# Fitting a helical minibinder to Erg28

How does a small protein grip a surface that is mostly greasy? This site on Erg28, an ergosterol biosynthesis protein from Eurotiomycetidae, consists largely of helices bearing tryptophans, leucines and valines. A binder must fit their shapes while accommodating the polar and charged groups scattered among them.

The target sequence: MLSLPPFEGFLPQWLVLVSVVSAANSLQAYRSEAYAAELYNGRTPEGYVYTNPLSSRTFGTWTFLSAVIRFYAAYNINNPAVYDLALWTFGIALVHFVGELVKGSARLRGRFVSPLLVASSTLTWMFWERAWYLSA

The starting binder, 64 residues long: SDYEKARAETRARTGAFHMKLAVASAEYWKDDGPAGEHIGALQSRFVSNALKKGSPRVVELFNA

A model of the two together, with the target as the first chain:
Amino acid sequence: MLSLPPFEGFLPQWLVLVSVVSAANSLQAYRSEAYAAELYNGRTPEGYVYTNPLSSRTFGTWTFLSAVIRFYAAYNINNPAVYDLALWTFGIALVHFVGELVKGSARLRGRFVSPLLVASSTLTWMFWERAWYLSA
Amino acid sequence: SDYEKARAETRARTGAFHMKLAVASAEYWKDDGPAGEHIGALQSRFVSNALKKGSPRVVELFNA
């Protein structure tokens, strides 16, 4: 059981939640290629999945790195460098998931919807509230 | 000041929105079988505990 961050506002608590979920997704991607195929739910013209064991583990490694950064930010929300690193993780995720949607390796349905929504809403939230959290 | 009150209202609305999002996304885990249902329940309990620390305005907005 993790102790909640001692800061005012809900962003640090949200970052804890997202960091844990990201770590769980990372472990899942290492344990199951099927999970990655459900997330990246597009198919090639020949009907094959876009993912493979290596791409699944690569997603997992990136996602775990993001989890670590977001976890640090949850407990260091007043540190501008750490805050901005977490901000970057959501920006990078957003660009990536939009890119995969455009490339057709993902479709806007199923397991893909949640990470796209989380990245976009959290990026917006962190941009809007940056001054407030850093002034505390 | 009226500016500070408006900013506080925005923070409350944004917080409530993301707590609603956390509850909604908890349903996502149910498709992963019994282990997923357990994770979803923990996620929903996390939100409930976080809301207990929130202002009455945030709780009101969450339930609206």

All structures and binding outcomes here are computer predictions, not measurements. Each variant is built on the running best and compared with it, and its swaps carry forward only if it ranks higher.

## Tyr28 to Glu

Tyr28, in the binder's first helix, only grazes target Gly110 and Arg111. What does glutamate do here? It is predicted to improve binding and joins the running best. Glu28 hydrogen-bonds to target Ser114, probably a more useful contact than the ring's glancing one.

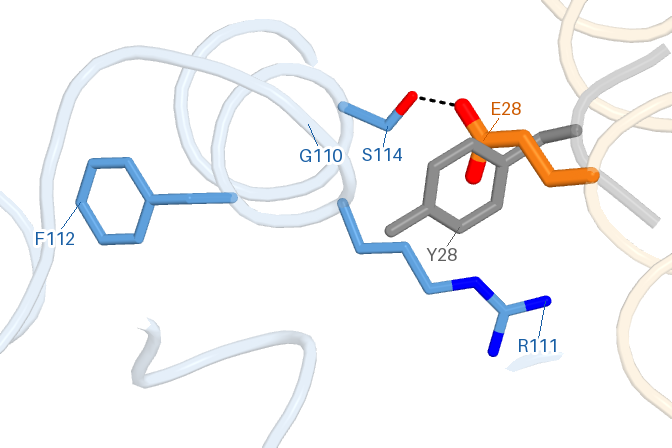
Tyr28 to Glu, with the old side chain gray, the new one orange, and target residues, including Arg111 and Ser114, blue. Each close-up shows one of several predicted models, with close polar atoms joined by dashes; only those that persist from model to model count as bonds in the text.

## Glu28 to Gln

Can glutamine stand in for binder Glu28, the partner of target Ser114? The swap is a predicted loss. The hydrogen bond survives, which suggests that glutamate's negative charge also matters, perhaps because target Arg111 is nearby.

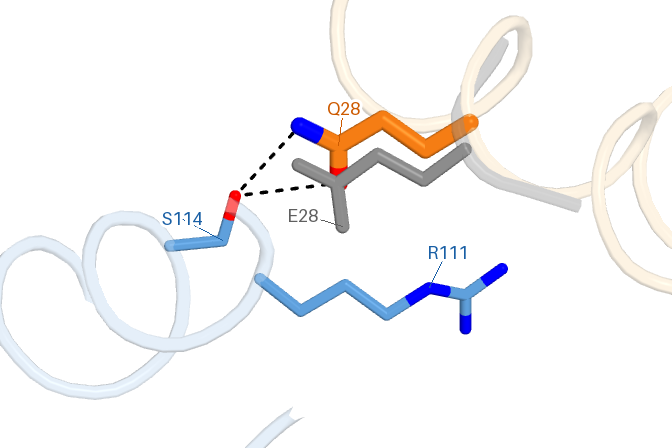
Glu28 to Gln beside target Arg111 and Ser114.

## Arg11 to Tyr

Arg11, in the binder's first helix, lies against target Trp132 and forms a salt bridge with Glu129. How does tyrosine fare? It is computed to be highly unfavorable. The binder cannot be placed reliably, so the lost charge pairing is only a plausible cause.

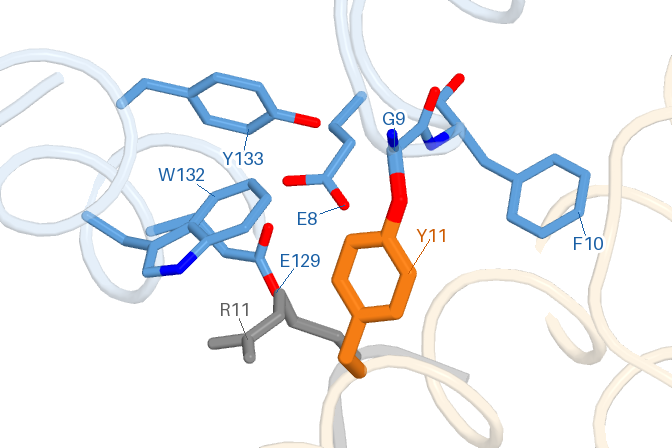
Arg11 to Tyr, with target Phe10, Glu129 and Trp132.

## Gln43 to Val and Ala50 to Val

In the binder's second helix, Gln43 meets target Leu17 and Ala50 meets target Gln13. What if both become valine? Predicted binding weakens sharply. Val43 keeps its partner and Val50 adds target Leu4 and Phe10, but binder Arg7 and Arg11 lose their salt bridges to target Glu129. The branched side chains may shift how the binder sits.

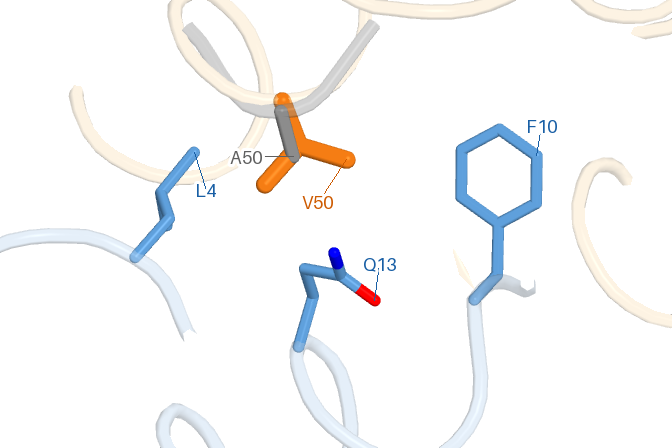
Ala50 to Val among target Leu4, Phe10 and Gln13.

## Thr14 to Phe

Binder Thr14, in the first helix, rests on target Trp125. What does phenylalanine change? It brings a predicted gain and is kept. The ring reaches target Thr124, Trp125, Trp128 and Glu129, and this broader packing seems to outweigh the loss of binder Arg11's salt bridge.

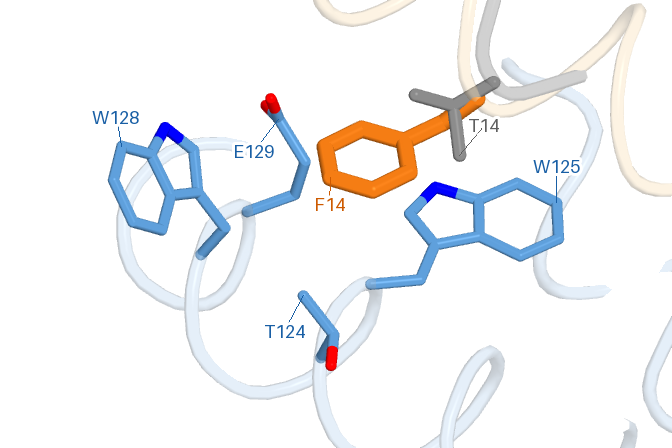
Thr14 to Phe beside target Thr124, Trp125, Trp128 and Glu129.

## Met19 to Asp and Ser25 to Ala

Along the same binder helix, Met19 contacts target Phe10 and Trp14, while Ser25 brushes target Ser114. What follows from aspartate and alanine, respectively? The variant is far inferior by the score, and no dependable binding arrangement emerges. A charge against aromatic rings is the likelier problem, though the swaps are not separated.

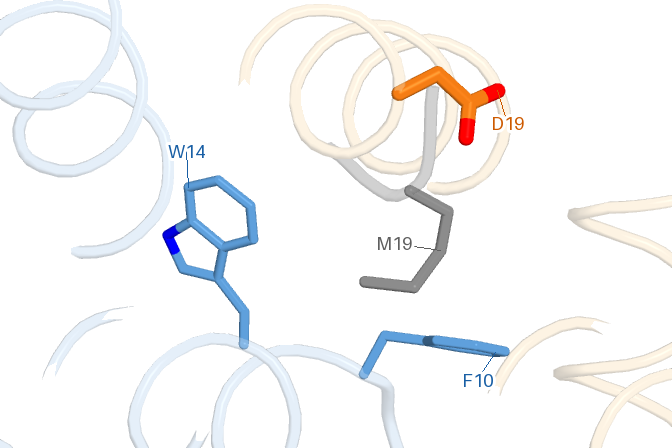
Met19 to Asp, overlaid on the earlier design's pose, with target Phe10 and Trp14.

## Asp32 to His

Asp32, in a binder loop, pairs with target Arg111 but sits near the like-charged target Glu38. How does histidine compare? It is predicted to impair binding. His32 hydrogen-bonds to target Gln28 and binder Asp31 takes over the salt bridge, apparently an inadequate substitute for the original pairing.

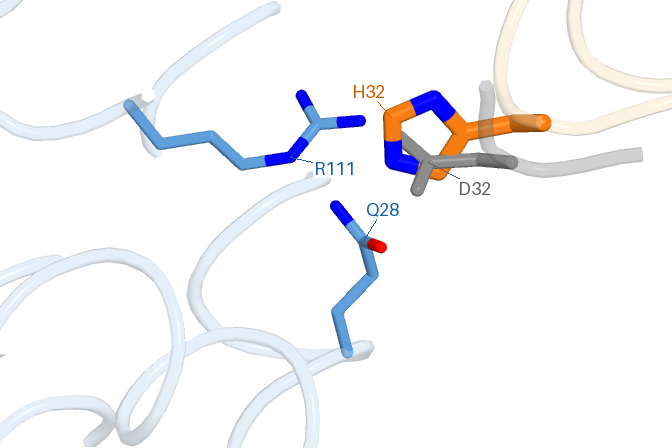
Asp32 to His near target Gln28 and Arg111.

## Thr10 to Leu and His18 to Gln

In the binder's first helix, Thr10 skims target Trp128 and Glu129, while His18 nestles against target Trp14 and Trp125 and hydrogen-bonds to Ser121. What happens with leucine and glutamine? The predicted loss is large. Leu10 makes little contact, and Gln18 keeps the hydrogen bond but packs less against Ser121, hinting that histidine's ring matters too.

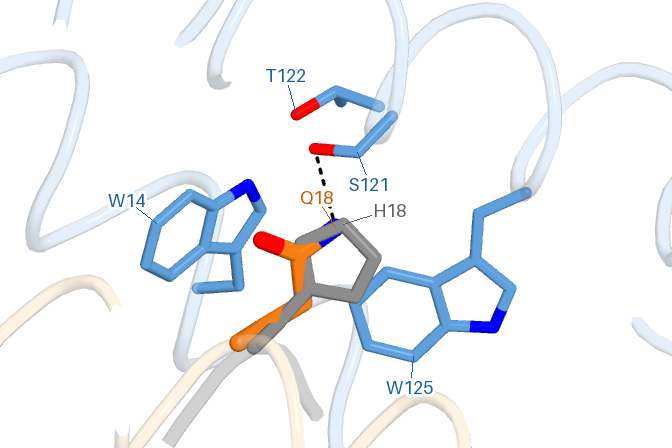
His18 to Gln among target Trp14, Ser121 and Trp125.

## Ser25 to Ile and Gln43 to Ala

Binder Ser25 scarcely reaches target Ser114, and binder Gln43 leans on target Leu17. What about isoleucine and alanine in their places? Together they are predicted to strengthen binding greatly, and both carry forward. Ile25 meets target Trp14 and Ala43 retains Leu17. Binder Ile39 and Leu42 gain target Val21 and Val16, although binder Met19 loses its aromatic partners. A closer nonpolar fit may explain the pair's effect.

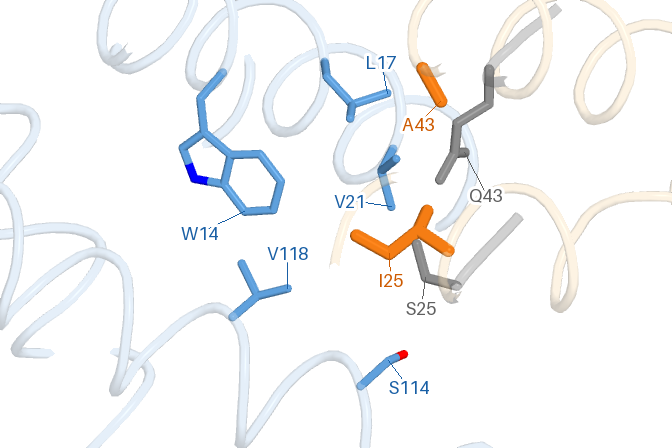
Ser25 to Ile and Gln43 to Ala, with target Trp14, Leu17 and Val21.

## Arg7 to Glu and Leu21 to Val

Binder Arg7 bonds to target Glu129 and the backbone of Trp128; farther along the first helix, Leu21 touches target Trp14, Leu117 and Val118. What do glutamate and valine do? Predicted binding hardly changes. Glu7 gives up both bonds and Val21 loses Val118, but new packing by binder Phe17 and Val58 may compensate.

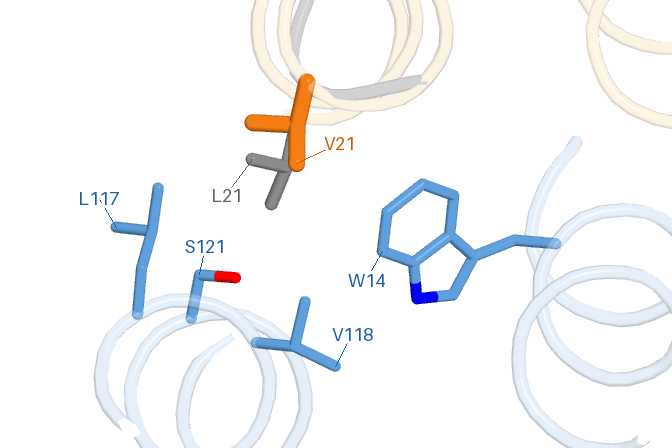
Leu21 to Val beside target Trp14, Leu117 and Val118.

## Arg7 to Lys and Phe14 to Pro

Binder Arg7 and Phe14 both engage the target around Trp128 and Glu129. Suppose they become lysine and proline? This is computed to be very unfavorable. Lys7 finds no lasting partner, Pro14 meets target Phe10 and Trp125, and contacts rearrange widely. Proline, lacking a backbone amide hydrogen, probably distorts the helix.

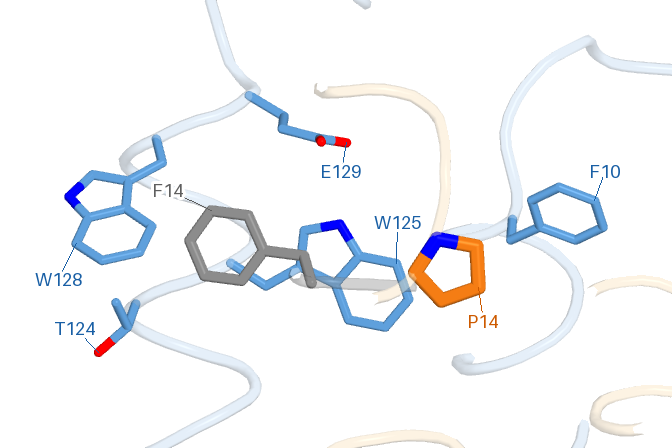
Phe14 to Pro, with target Phe10, Trp125 and Trp128.

## Phe14 to Met

Binder Phe14 covers target Thr124, Trp125, Trp128 and Glu129. Can methionine do that job? The two are about level by the score, so Phe14 stays. Met14 still contacts both tryptophans, suggesting that nonpolar bulk counts for more than aromaticity.

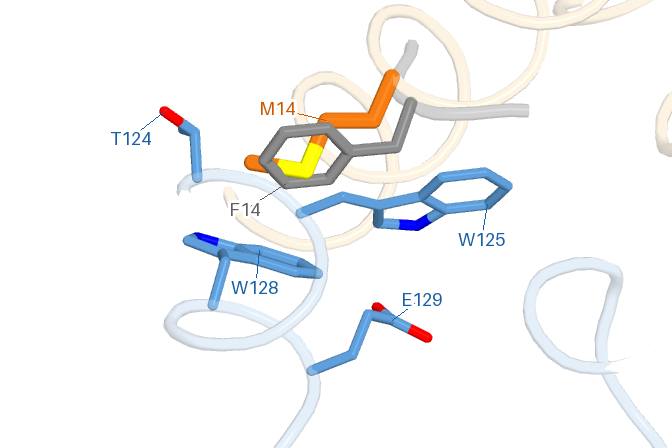
Phe14 to Met beside target Thr124, Trp125, Trp128 and Glu129.

## Arg7 to Lys and Gly15 to Ile

Binder Arg7 holds target Trp128 and Glu129, while binder Gly15 makes only faint contact with target Phe10 and Trp125. How do lysine and isoleucine perform? The pair is computed to be favorable and enters the running best. Lys7 lies along Trp128, Ile15 reaches Phe10, and binder Arg11 regains its salt bridge. Replacing glycine may fill a gap and steady the helix, but neither swap is tested alone.

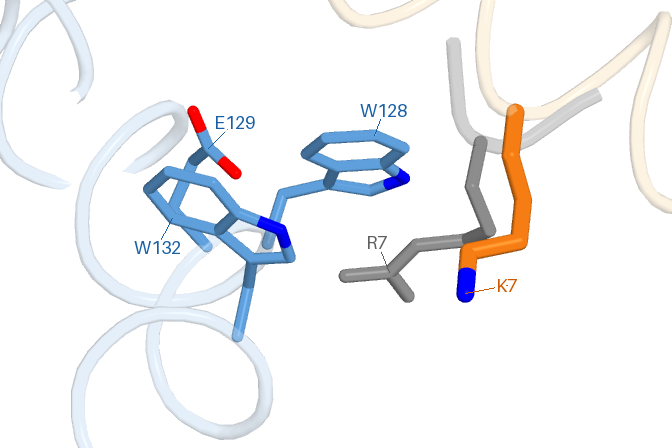
Arg7 to Lys near target Trp128, Glu129 and Trp132.

## Tyr3 to Ser and Phe14 to Met

Binder Tyr3 has no consistent target partner, and binder Phe14 now touches target Thr124, Trp125 and Trp128. Do serine and methionine make a difference? The prediction is essentially unchanged, and neither is kept. Ser3 stays off the interface, while Met14 again preserves the tryptophan contacts.

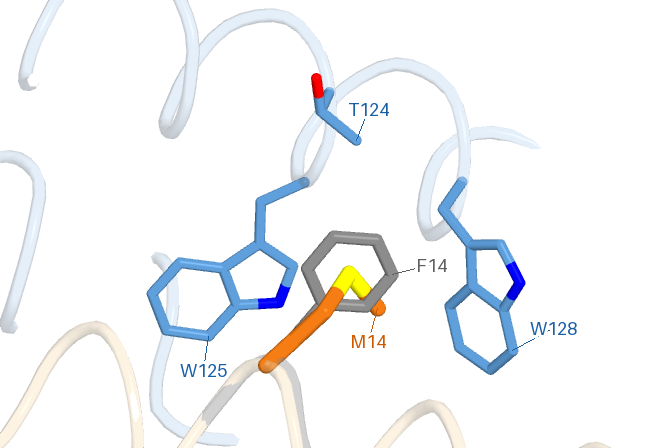
Phe14 to Met, with target Thr124, Trp125 and Trp128.

## Arg11 to His and Ala22 to Phe

Binder Arg11 lies on target Trp128 and Trp132 and pairs with Glu129; binder Ala22 just reaches target Trp14 and Leu17. What comes of histidine and phenylalanine? They are predicted to impair binding severely. His11 offers only a hydrogen bond to Glu129. Phe22 presses on Trp14 and Leu17, but binder Phe17, Trp29 and Leu42 lose contacts. Either the missing salt bridge or crowding could be responsible.

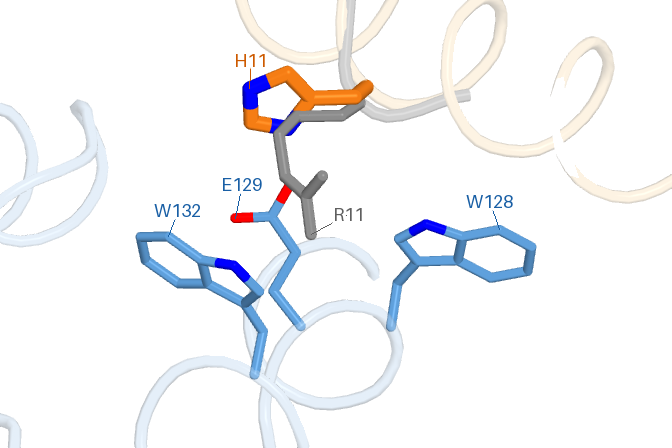
Arg11 to His beside target Trp128, Glu129 and Trp132.

## Phe17 to Leu and Ala43 to Val

Binder Phe17 sits against target Leu117 and Ser121, and binder Ala43 against target Leu17. Where do leucine and valine leave the design? It roughly ties the running best by the score. Leu17 of the binder only grazes Ser121 and Val43 keeps its partner, so the ring's packing appears dispensable in this combination.

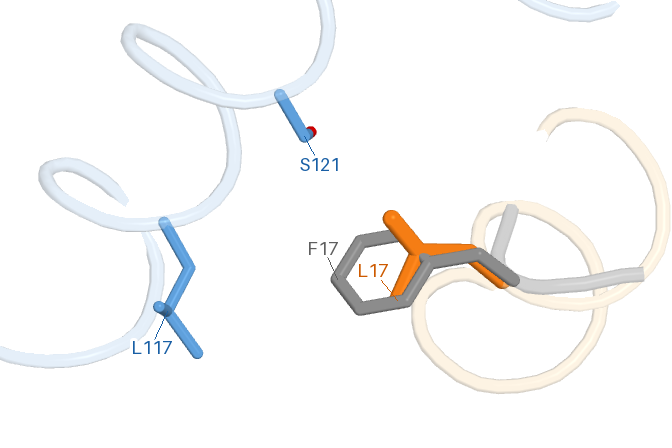
Phe17 to Leu near target Leu117 and Ser121.

## Trp29 to Val

Trp29, late in the binder's first helix, spans target Val21, Ala24, Asn25 and Gln28. What does valine do here? The swap is computed to be about neutral, and Trp29 remains. Val29 merely brushes target Arg111; the contacts do not explain why so little changes.

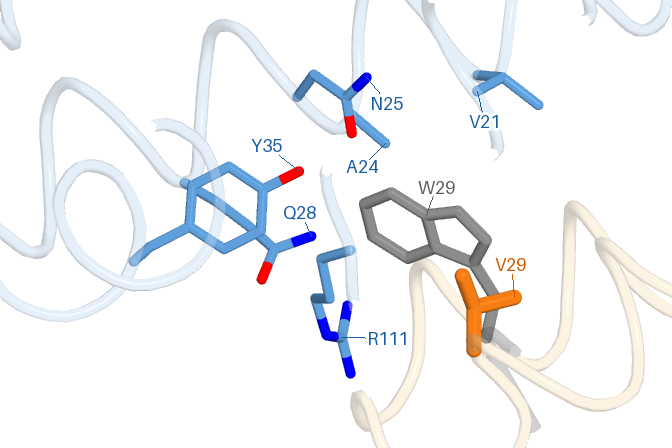
Trp29 to Val, with target Val21, Ala24, Asn25, Gln28 and Arg111.

## His18 to Trp and Glu28 to Asp

Binder His18 contacts target Trp14, Ser121 and Trp125, while binder Glu28 touches target Arg111 and hydrogen-bonds to Ser114. How do tryptophan and aspartate compare? A large predicted loss results. Trp18 keeps the Ser121 hydrogen bond and adds target Leu11 and Thr122; Asp28 trades Ser114 for a salt bridge with Arg111. The ring may be too bulky, or the acid too short.

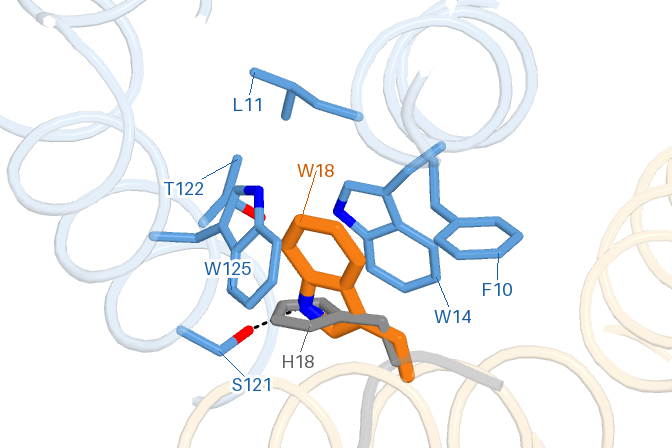
His18 to Trp among target Leu11, Trp14, Ser121, Thr122 and Trp125.

## What Erg28 asks of a binder

The best design overall: SDYEKAKAETRARFIAFHMKLAVAIAEEWKDDGPAGEHIGALASRFVSNALKKGSPRVVELFNA

It carries Lys7, Phe14, Ile15, Ile25, Glu28 and Ala43, and is predicted to bind far more strongly than the start, with a confidently modelled interface.

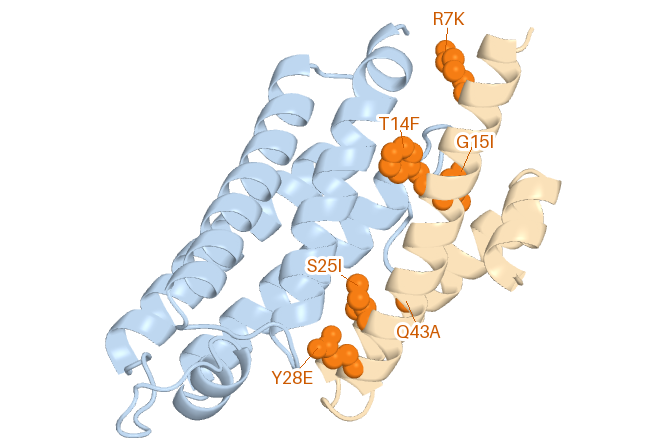
The final complex, with the target pale blue, the binder pale orange, and side chains that differ from the start as orange spheres.

The predictions favor a largely nonpolar face on the binder's first helix, with phenylalanine or methionine at 14 against target Trp125 and Trp128. Isoleucines at 15 and 25, facing target Phe10 and Trp14, are favored alongside their companion swaps, binder Lys7 and Ala43. On the second helix, binder Leu42 and Phe46 extend the packing.

Polar positions appear more exacting: arginine at 11 for target Glu129, histidine at 18 for target Ser121, glutamate at 28 for target Ser114, and aspartate at 32 near target Arg111. Binder positions 3, 17, 21 and 29 tolerate the smaller residues tried.

The predictions argue against removing the charges at 11, 28 and 32. With less certainty, since these swaps come in pairs, they also disfavor proline at 14, an acid at 19, and added bulk at 18, 22 or 50, even where that bulk makes new contacts.